# Fitting a nanobody to a bacterial DUF4412 protein

How does a binder cover greasy side chains without burying the charged ones beside them? This site on a bacterial DUF4412 domain-containing protein poses that problem, mixing methionine and other nonpolar residues with lysine, aspartate and glutamate.

Target: MEYSADAVIETAEVSMKGRVHYTPTRERREMVMGAGGEKMQIITRQDKKVAWTLMPSEKMYMETSISQTKAKDDLSSYKIEQTVIGPETVNGVSTTKSKIIMTGPKGEKMGGFMWTTKENITVKMDAIAVDKKEKHRFKTELTNLKVGKQDPKLFEVPPGYQKMSIPGMFMPGR

Starting nanobody: QVQLQESGGGLVQPGGSLRLSCAASGTYLLFSYVGWYRQAPGKERELVASINFFSYAAYAESVEGRFTISRDNVKNTLYLQMNSLKPEDTAMYYCRDFFTNSWGQGTQVTVSS

This is the structural model for those sequences.
């Protein structure tokens, strides 16, 4: 399943707008961060087990390896309970709304709602986590969803970008 | 207002281990995109490891297999477990929340023989 969409991420601290291009093994995500308007651009290549963080103003990128080993205490270790509520149209797209409850390994809880297409695309999520008697909201939403094949060039580092050197002693001739 | 505070740096011999911590307030790390950067003197700041809400952890090639990023969502704290440390790991290490574009003040790691 491949798609593109405009994306919004909202937390108590930020509201960010951007764009996503997705395939099962490759993802490009662009978001405008913070008040400075800095653009975050990340290309994830699961097929190559790397991610590229682009730095357009310097024409450079960082390469990181993607571990297939689950990190401790991340969401992959949560127990997930999902209850289907029913159909709902979101931004002109037919979805199934579900209630979700996630329980982490130390008993931490998060709950909310998730709207998914028949292709299992999450068009909307509205979740709340409780930590130290505080509620933390997380909302994401897709608009202008277009299901279909993505141009492979979207998942390459653009021409003219240089890879940042590996850390260590010295980077002569950079 | 977001605040990130690193700790756990220090002097260690090659082959040793350290665990860095980044305590966060004003942001909830589980719902964010967070990571560790490092900067050696005279070098550019570089991404070491990152983790986000829906993705697996990602690591710089030079640290893959030796470093592990993790979160404690009860303490709202990000960790970097560093094993098999090498002199080239010597740097100031910074915690970053990508969504809020917030940085900590850093913690020094020095690996010397």
């Amino acid at each position: 399943m491949e798609y593109s969409a405009d994306a919004v991420i909202e937390t108590a601290e930020v509201s960010m707008k951007g764009r996503v291009h997705y395939t099962p093994t490759r993802e490009r995500r662009e978001m405008v961060m913070g008040a400075g308007g800095e653009k975050m651009q990340i290309i994830t290549r699961q097929d190559k087990k790397v991610a590229w963080t682009l730095m357009p103003s310097e024409k450079m990128y960082m390469e990181t390896s993607i571990s297939q080993t689950k990190a401790k205490d991340d969401l992959s270790s949560y127990k997930i309970e999902q209850t289907v509520i029913g159909p709902e149209t979101v931004n002109g797209v037919s979805t199934t709304k579900s209630k979700i409850i996630m329980t982490g390994p130390k008993g931490e809880k998060m709950g909310g709602f998730m709207w998914t297409t028949k292709e299992n695309i999450t068009v909307k999520m509205d979740a709340i986590a409780v930590d130290k008697k505080e509620k933390h909201r997380f909302k994401t939403e897709l608009t202008n969803l277009k299901v279909g094949k993505q141009d492979p060039k979207l998942f390459e580092v653009p021409p003219g970008y240089q890879k940042m050197s590996i850390p260590g002693m010295f980077m002569p001739g950079r | 207002q977001v605040q990130l505070q690193e700790s756990g740096g220090g002097l260690v011999q090659p082959g040793g281990s350290l665990r860095l911590s980044c305590a966060a307030s004003g942001t909830y790390l589980l719902f964010s995109y967070v990571g560790w950067y490092r900067q050696a003197p005279g070098k550019e700041r570089e991404l070491v490891a990152s983790i986000n809400f829906f993705s697996y952890a990602a690591y710089a090639e030079s640290v893959e297999g030796r470093f592990t990023i993790s979160r404690d969502n009860v303490k709202n704290t990000l960790y970097l477990q560093m094993n098999s440390l090498k002199p080239e790991d010597t740097a100031m290490y910074y915690c970053r929340d990508f969504f809020t574009n917030s940085w900590g003040q850093g913690t020094q790691v020095t690996v010397s023989s």

All structures and binding outcomes here come from computation, with nothing measured. Numbering is sequential along each chain, rather than by antibody convention. Each mutant is compared with the template, the best design so far.

## Leucine in place of Phe53

Can CDR2 spare this ring? Prediction: the mutant is a poorer predicted binder. Phe53 rests against target Phe138, whereas the leucine mutant has no reliable pose. Aromatic contact may help seat this template.

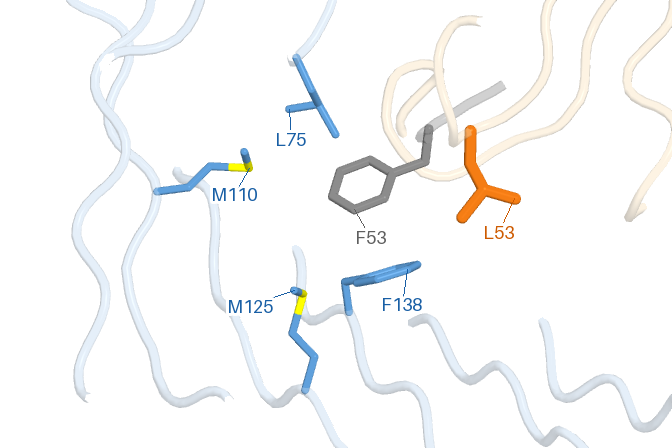
Leucine (orange) replaces Phe53 (gray) near target Leu75, Met110, Met125 and Phe138 (blue). These views use one predicted model apiece and draw its polar contacts as dashes; a bond that most other predictions lack is treated as absent in the text.

## Tyrosine in place of Gly26

What does a ring do here in CDR1? Prediction: predicted affinity decreases. Gly26 has no consistent target contact, and the mutant's placement is uncertain. The loop may need glycine's backbone freedom.

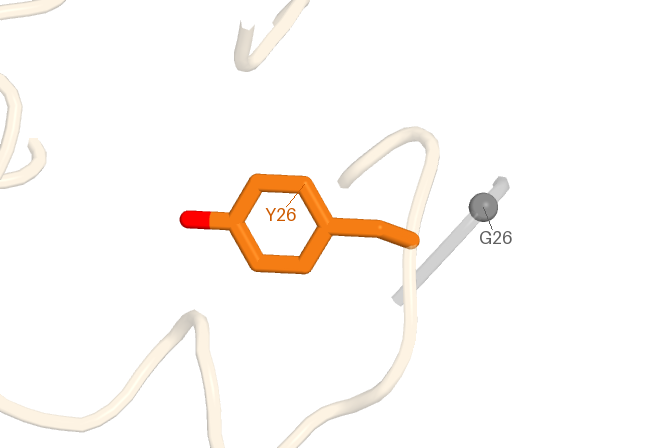
Tyrosine replaces Gly26, with no target residue close enough to draw.

## Arginine in place of Phe98, tyrosine in place of Phe99

Does more polarity suit CDR3? Prediction: the pair is predicted to impair binding. Phe98 grazes target Met33, while Phe99 lies against target Val14, Met16 and Met31. No dependable pose remains. Polar groups may suit this greasy patch poorly, though neither replacement can be singled out.

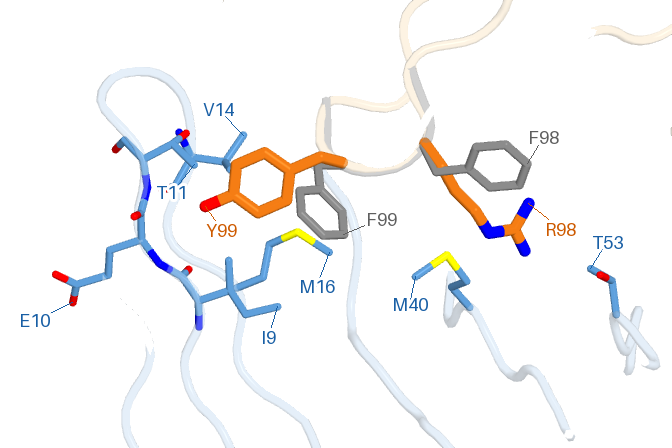
Arg98 and Tyr99, overlaid on the template's pose, near target Val14, Met16 and Met40.

## Proline in place of Phe53

How does a rigid residue fare in CDR2? Prediction: this is a poorer predicted binder. The contact with target Phe138 gives way to an uncertain pose. Proline, like leucine, removes the aromatic ring, and it also constrains the backbone.

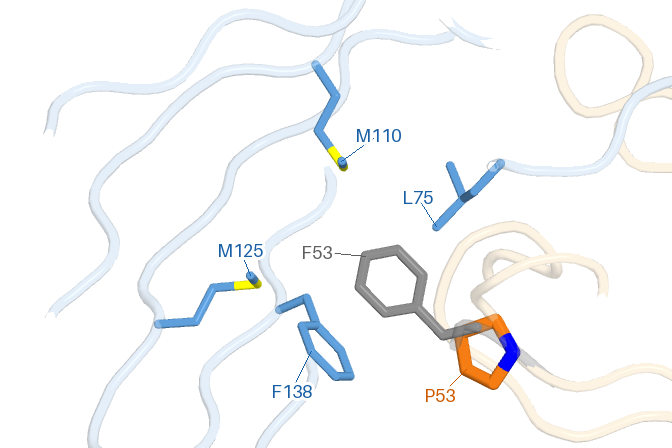
Pro53, overlaid on the template's pose, near target Met110 and Phe138.

## Serine in place of Ala57

What is a hydroxyl worth here? Prediction: predicted affinity is essentially unchanged, so the template stays. Ala57 in CDR2 has no steady contact, while Ser57 forms a backbone-to-backbone hydrogen bond with target Ser67. Binder Arg71 and Arg96 gain salt bridges to target Asp74 and Glu38, respectively. Extra polar contacts need not pay, perhaps because they displace water.

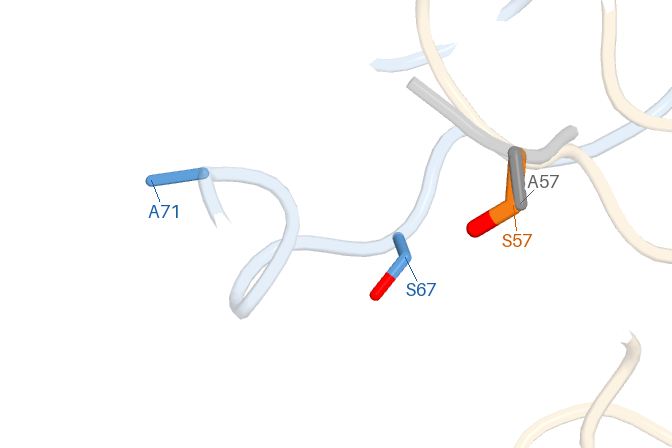
Serine replaces Ala57 near target Ser67 and Ala71.

## Tyrosines in place of Phe31 and Phe98

What if two rings gain hydroxyls? Prediction: predicted affinity decreases. Phe31 in CDR1 nestles among target Met110, Ala129, His136 and Phe138, while Phe98 only brushes target Met33. The mutant lacks a credible pose. Burying a hydroxyl could be costly, but either replacement may be responsible.

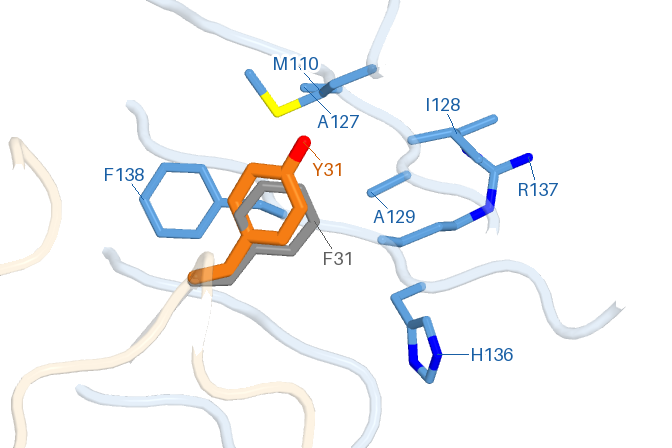
Tyr31, overlaid on the template's pose, near target Met110, Ala129, His136 and Phe138.

## Leucine in place of Asn52

What follows when a CDR2 amide becomes hydrocarbon? Prediction: the mutant is a better predicted binder and becomes the template. Asn52 makes no lasting contact, and Leu52 just reaches target Arg29 and Met31. The pose shifts, however, bringing binder Phe54 onto target Leu75 and binder Tyr56 onto target Ile66. The benefit may therefore be indirect.

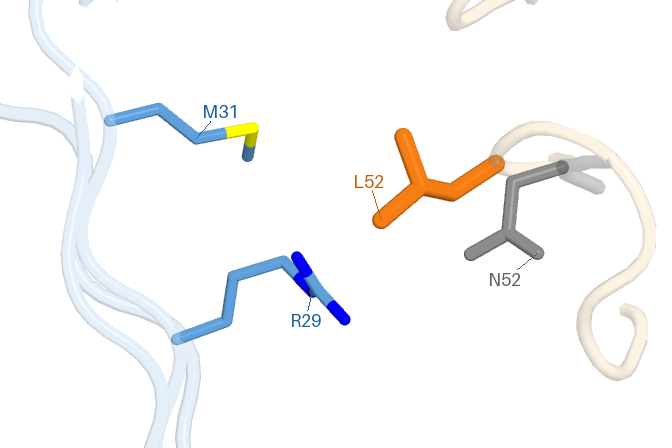
Leucine replaces Asn52 beside target Arg29 and Met31.

## Valine in place of Ala58

Does branching suit this CDR2 position? Prediction: it is predicted to impair binding. Ala58 skims target Thr64 and Ser65, and valine presses on Thr64. Binder Asn76 gains a hydrogen bond, but binder Val74 loses one, and binder Tyr33 and Phe99 lose target Ile42 and Met31, respectively. A closer local fit seems to disturb packing elsewhere.

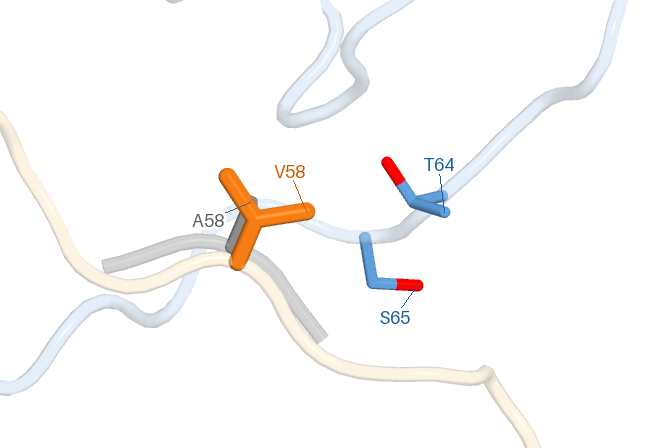
Valine replaces Ala58 beside target Thr64 and Ser65.

## Lysine in place of Phe99, serine in place of Asn101

How does CDR3 take this pair? Prediction: predicted affinity decreases sharply, and no pose is trustworthy. Phe99 covers target Val14, Met16, Met31 and Met33, whereas Asn101 has no regular partner. A charge on that nonpolar patch is the likelier cause, though it is not tested alone.

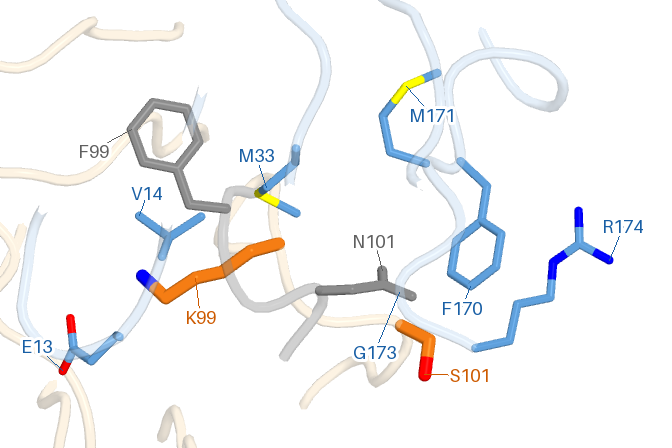
Lys99 and Ser101 near target Glu13, Val14, Met33 and Met171.

## Valine in place of Tyr28, threonine in place of Phe53

Can short branches stand in for two rings? Prediction: this is a much poorer predicted binder. Tyr28 in CDR1 contacts target Ala129, Asp131 and His136, and Phe53 contacts target Ile9 and Phe138. The mutant has no convincing placement, plausibly from lost packing at either position or both.

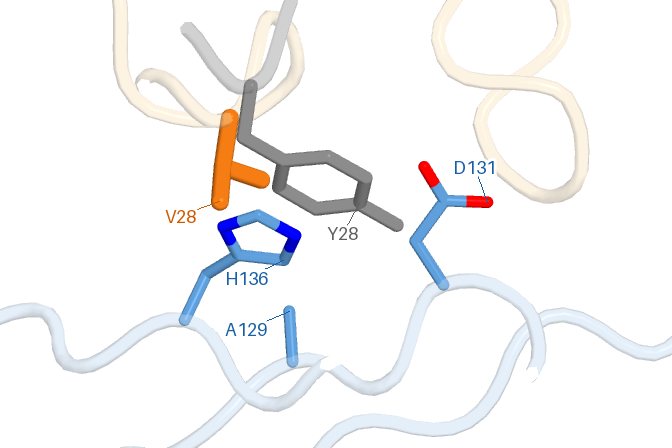
Valine replaces Tyr28 near target Ala129, Asp131 and His136.

## Serine in place of Tyr56

What happens when this CDR2 side chain shrinks? Prediction: predicted affinity decreases. Tyrosine lies against target Ile66, which serine scarcely reaches. The ring probably supplies nonpolar surface that a hydroxyl cannot replace.

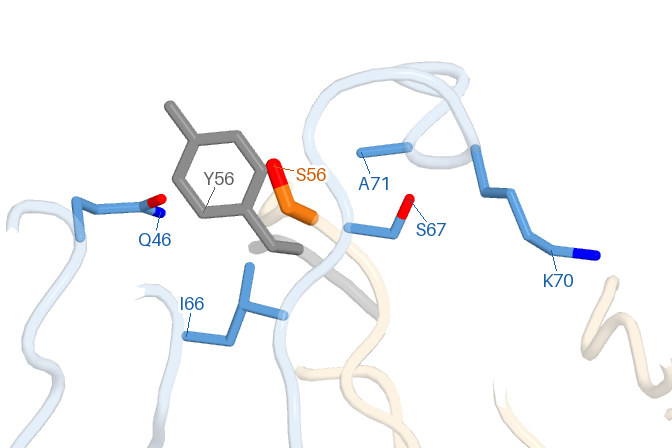
Serine replaces Tyr56 near target Gln46, Ile66 and Lys70.

## Tryptophan in place of Phe54

What does a larger CDR2 ring do? Prediction: it is predicted to improve binding, and Trp54 joins Leu52 in the template. Both rings contact target Leu75 and Phe138, and binder Tyr28 loses target Asp131. No new partner explains the gain, but the broader indole may cover the same ones more fully.

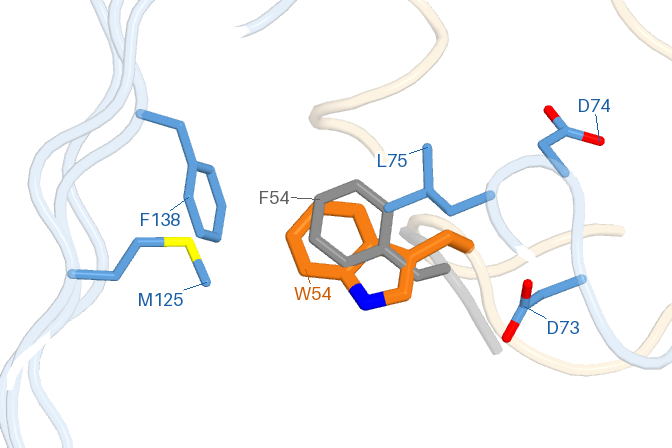
Tryptophan replaces Phe54 near target Leu75, Met125 and Phe138.

## Phenylalanine in place of Gly26

How does a ring without a hydroxyl fare here? Prediction: predicted affinity decreases greatly. Gly26 now lightly touches target Glu13, and the mutant's pose is unresolved. Taken with tyrosine, this suggests a problem of bulk or backbone geometry.

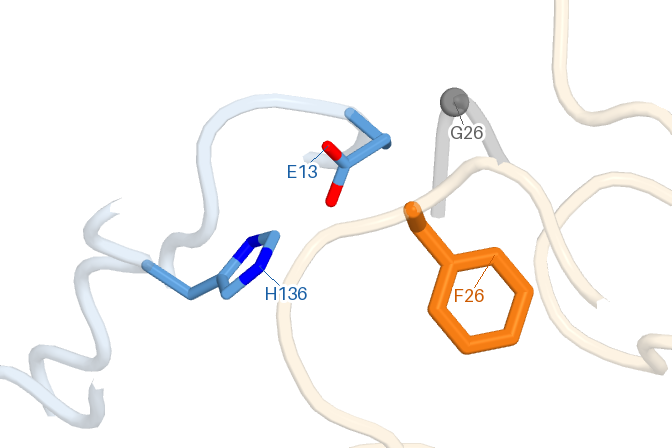
Phe26, overlaid on the template's pose, near target Glu13 and His136.

## Tyrosine in place of Phe99

What does this hydroxyl do alone? Prediction: the mutant is a poorer predicted binder. Of Phe99's target partners, Val14, Met16, Met31 and Met33, tyrosine keeps only Met16. The pose moves, and binder Tyr37 and Phe53 lose target Met171 and Ile9, respectively. The patch appears to prefer pure hydrocarbon.

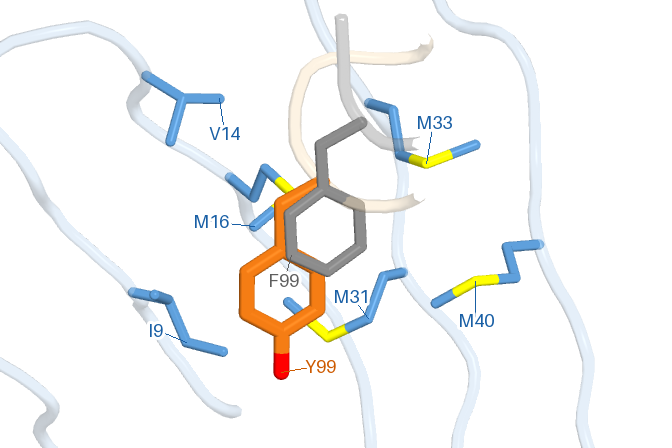
Tyrosine replaces Phe99 near target Val14, Met16, Met31 and Met33.

## Leucine in place of Phe31

Is being nonpolar enough here in CDR1? Prediction: the replacement is predicted to impair binding severely. Leucine keeps target Met110 and Phe138 but loses Ala129, His136 and Arg137. New contacts from binder Tyr28 and Val74 do not compensate, and binder Tyr37 loses target Met171. The ring's flat reach seems important.

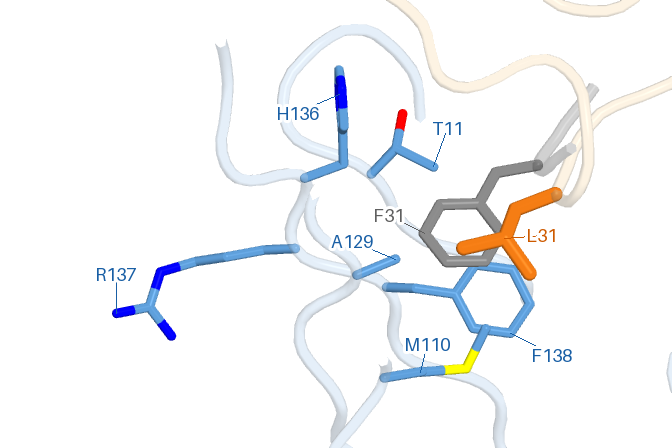
Leucine replaces Phe31 near target Met110, Ala129, His136 and Phe138.

## Leucine in place of Phe53, methionine in place of Ala58

How do these CDR2 replacements behave together? Prediction: predicted affinity increases, and both are kept. Leu53 holds target Phe138 but gives up Ile9. Met58 reaches target Ala51, where alanine only skims target Thr64 and Ser65. Leu53 alone impairs predicted binding in the starting design, but both its partner and the template now differ, so credit cannot be assigned.

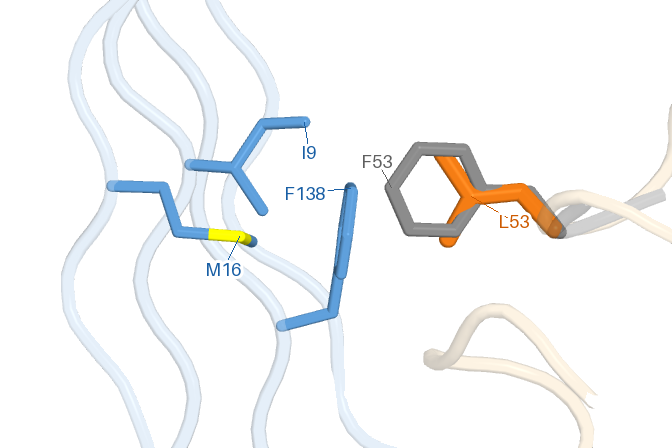
Leucine replaces Phe53 near target Ile9, Met16 and Phe138.

## What the target wants

The best design carries Leu52, Leu53, Trp54 and Met58. It is a far better predicted binder than the start, with a confidently modelled interface.

Final nanobody: QVQLQESGGGLVQPGGSLRLSCAASGTYLLFSYVGWYRQAPGKERELVASILLWSYAMYAESVEGRFTISRDNVKNTLYLQMNSLKPEDTAMYYCRDFFTNSWGQGTQVTVSS

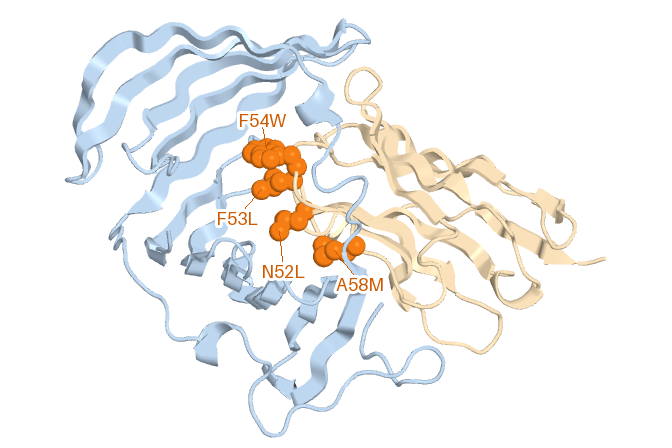
The final complex, with the target pale blue, the binder pale orange and changed side chains as orange spheres.

The predictions favor nonpolar packing from all three binder loops. Keep Phe31 against target Met110, His136 and Phe138, and Phe99 against target Val14, Met16 and Met31. In CDR2, they favor leucine at 52, tryptophan at 54 over target Leu75 and Phe138, and tyrosine at 56 against target Ile66. Position 53 appears to need a sizeable nonpolar side chain, with leucine supported only alongside Met58 in the later template. Binder Tyr28 also packs on the target, but is never tested alone.

They disfavor rings at binder position 26, leucine at 31, proline at 53, serine at 56, valine at 58 and added polarity at 99.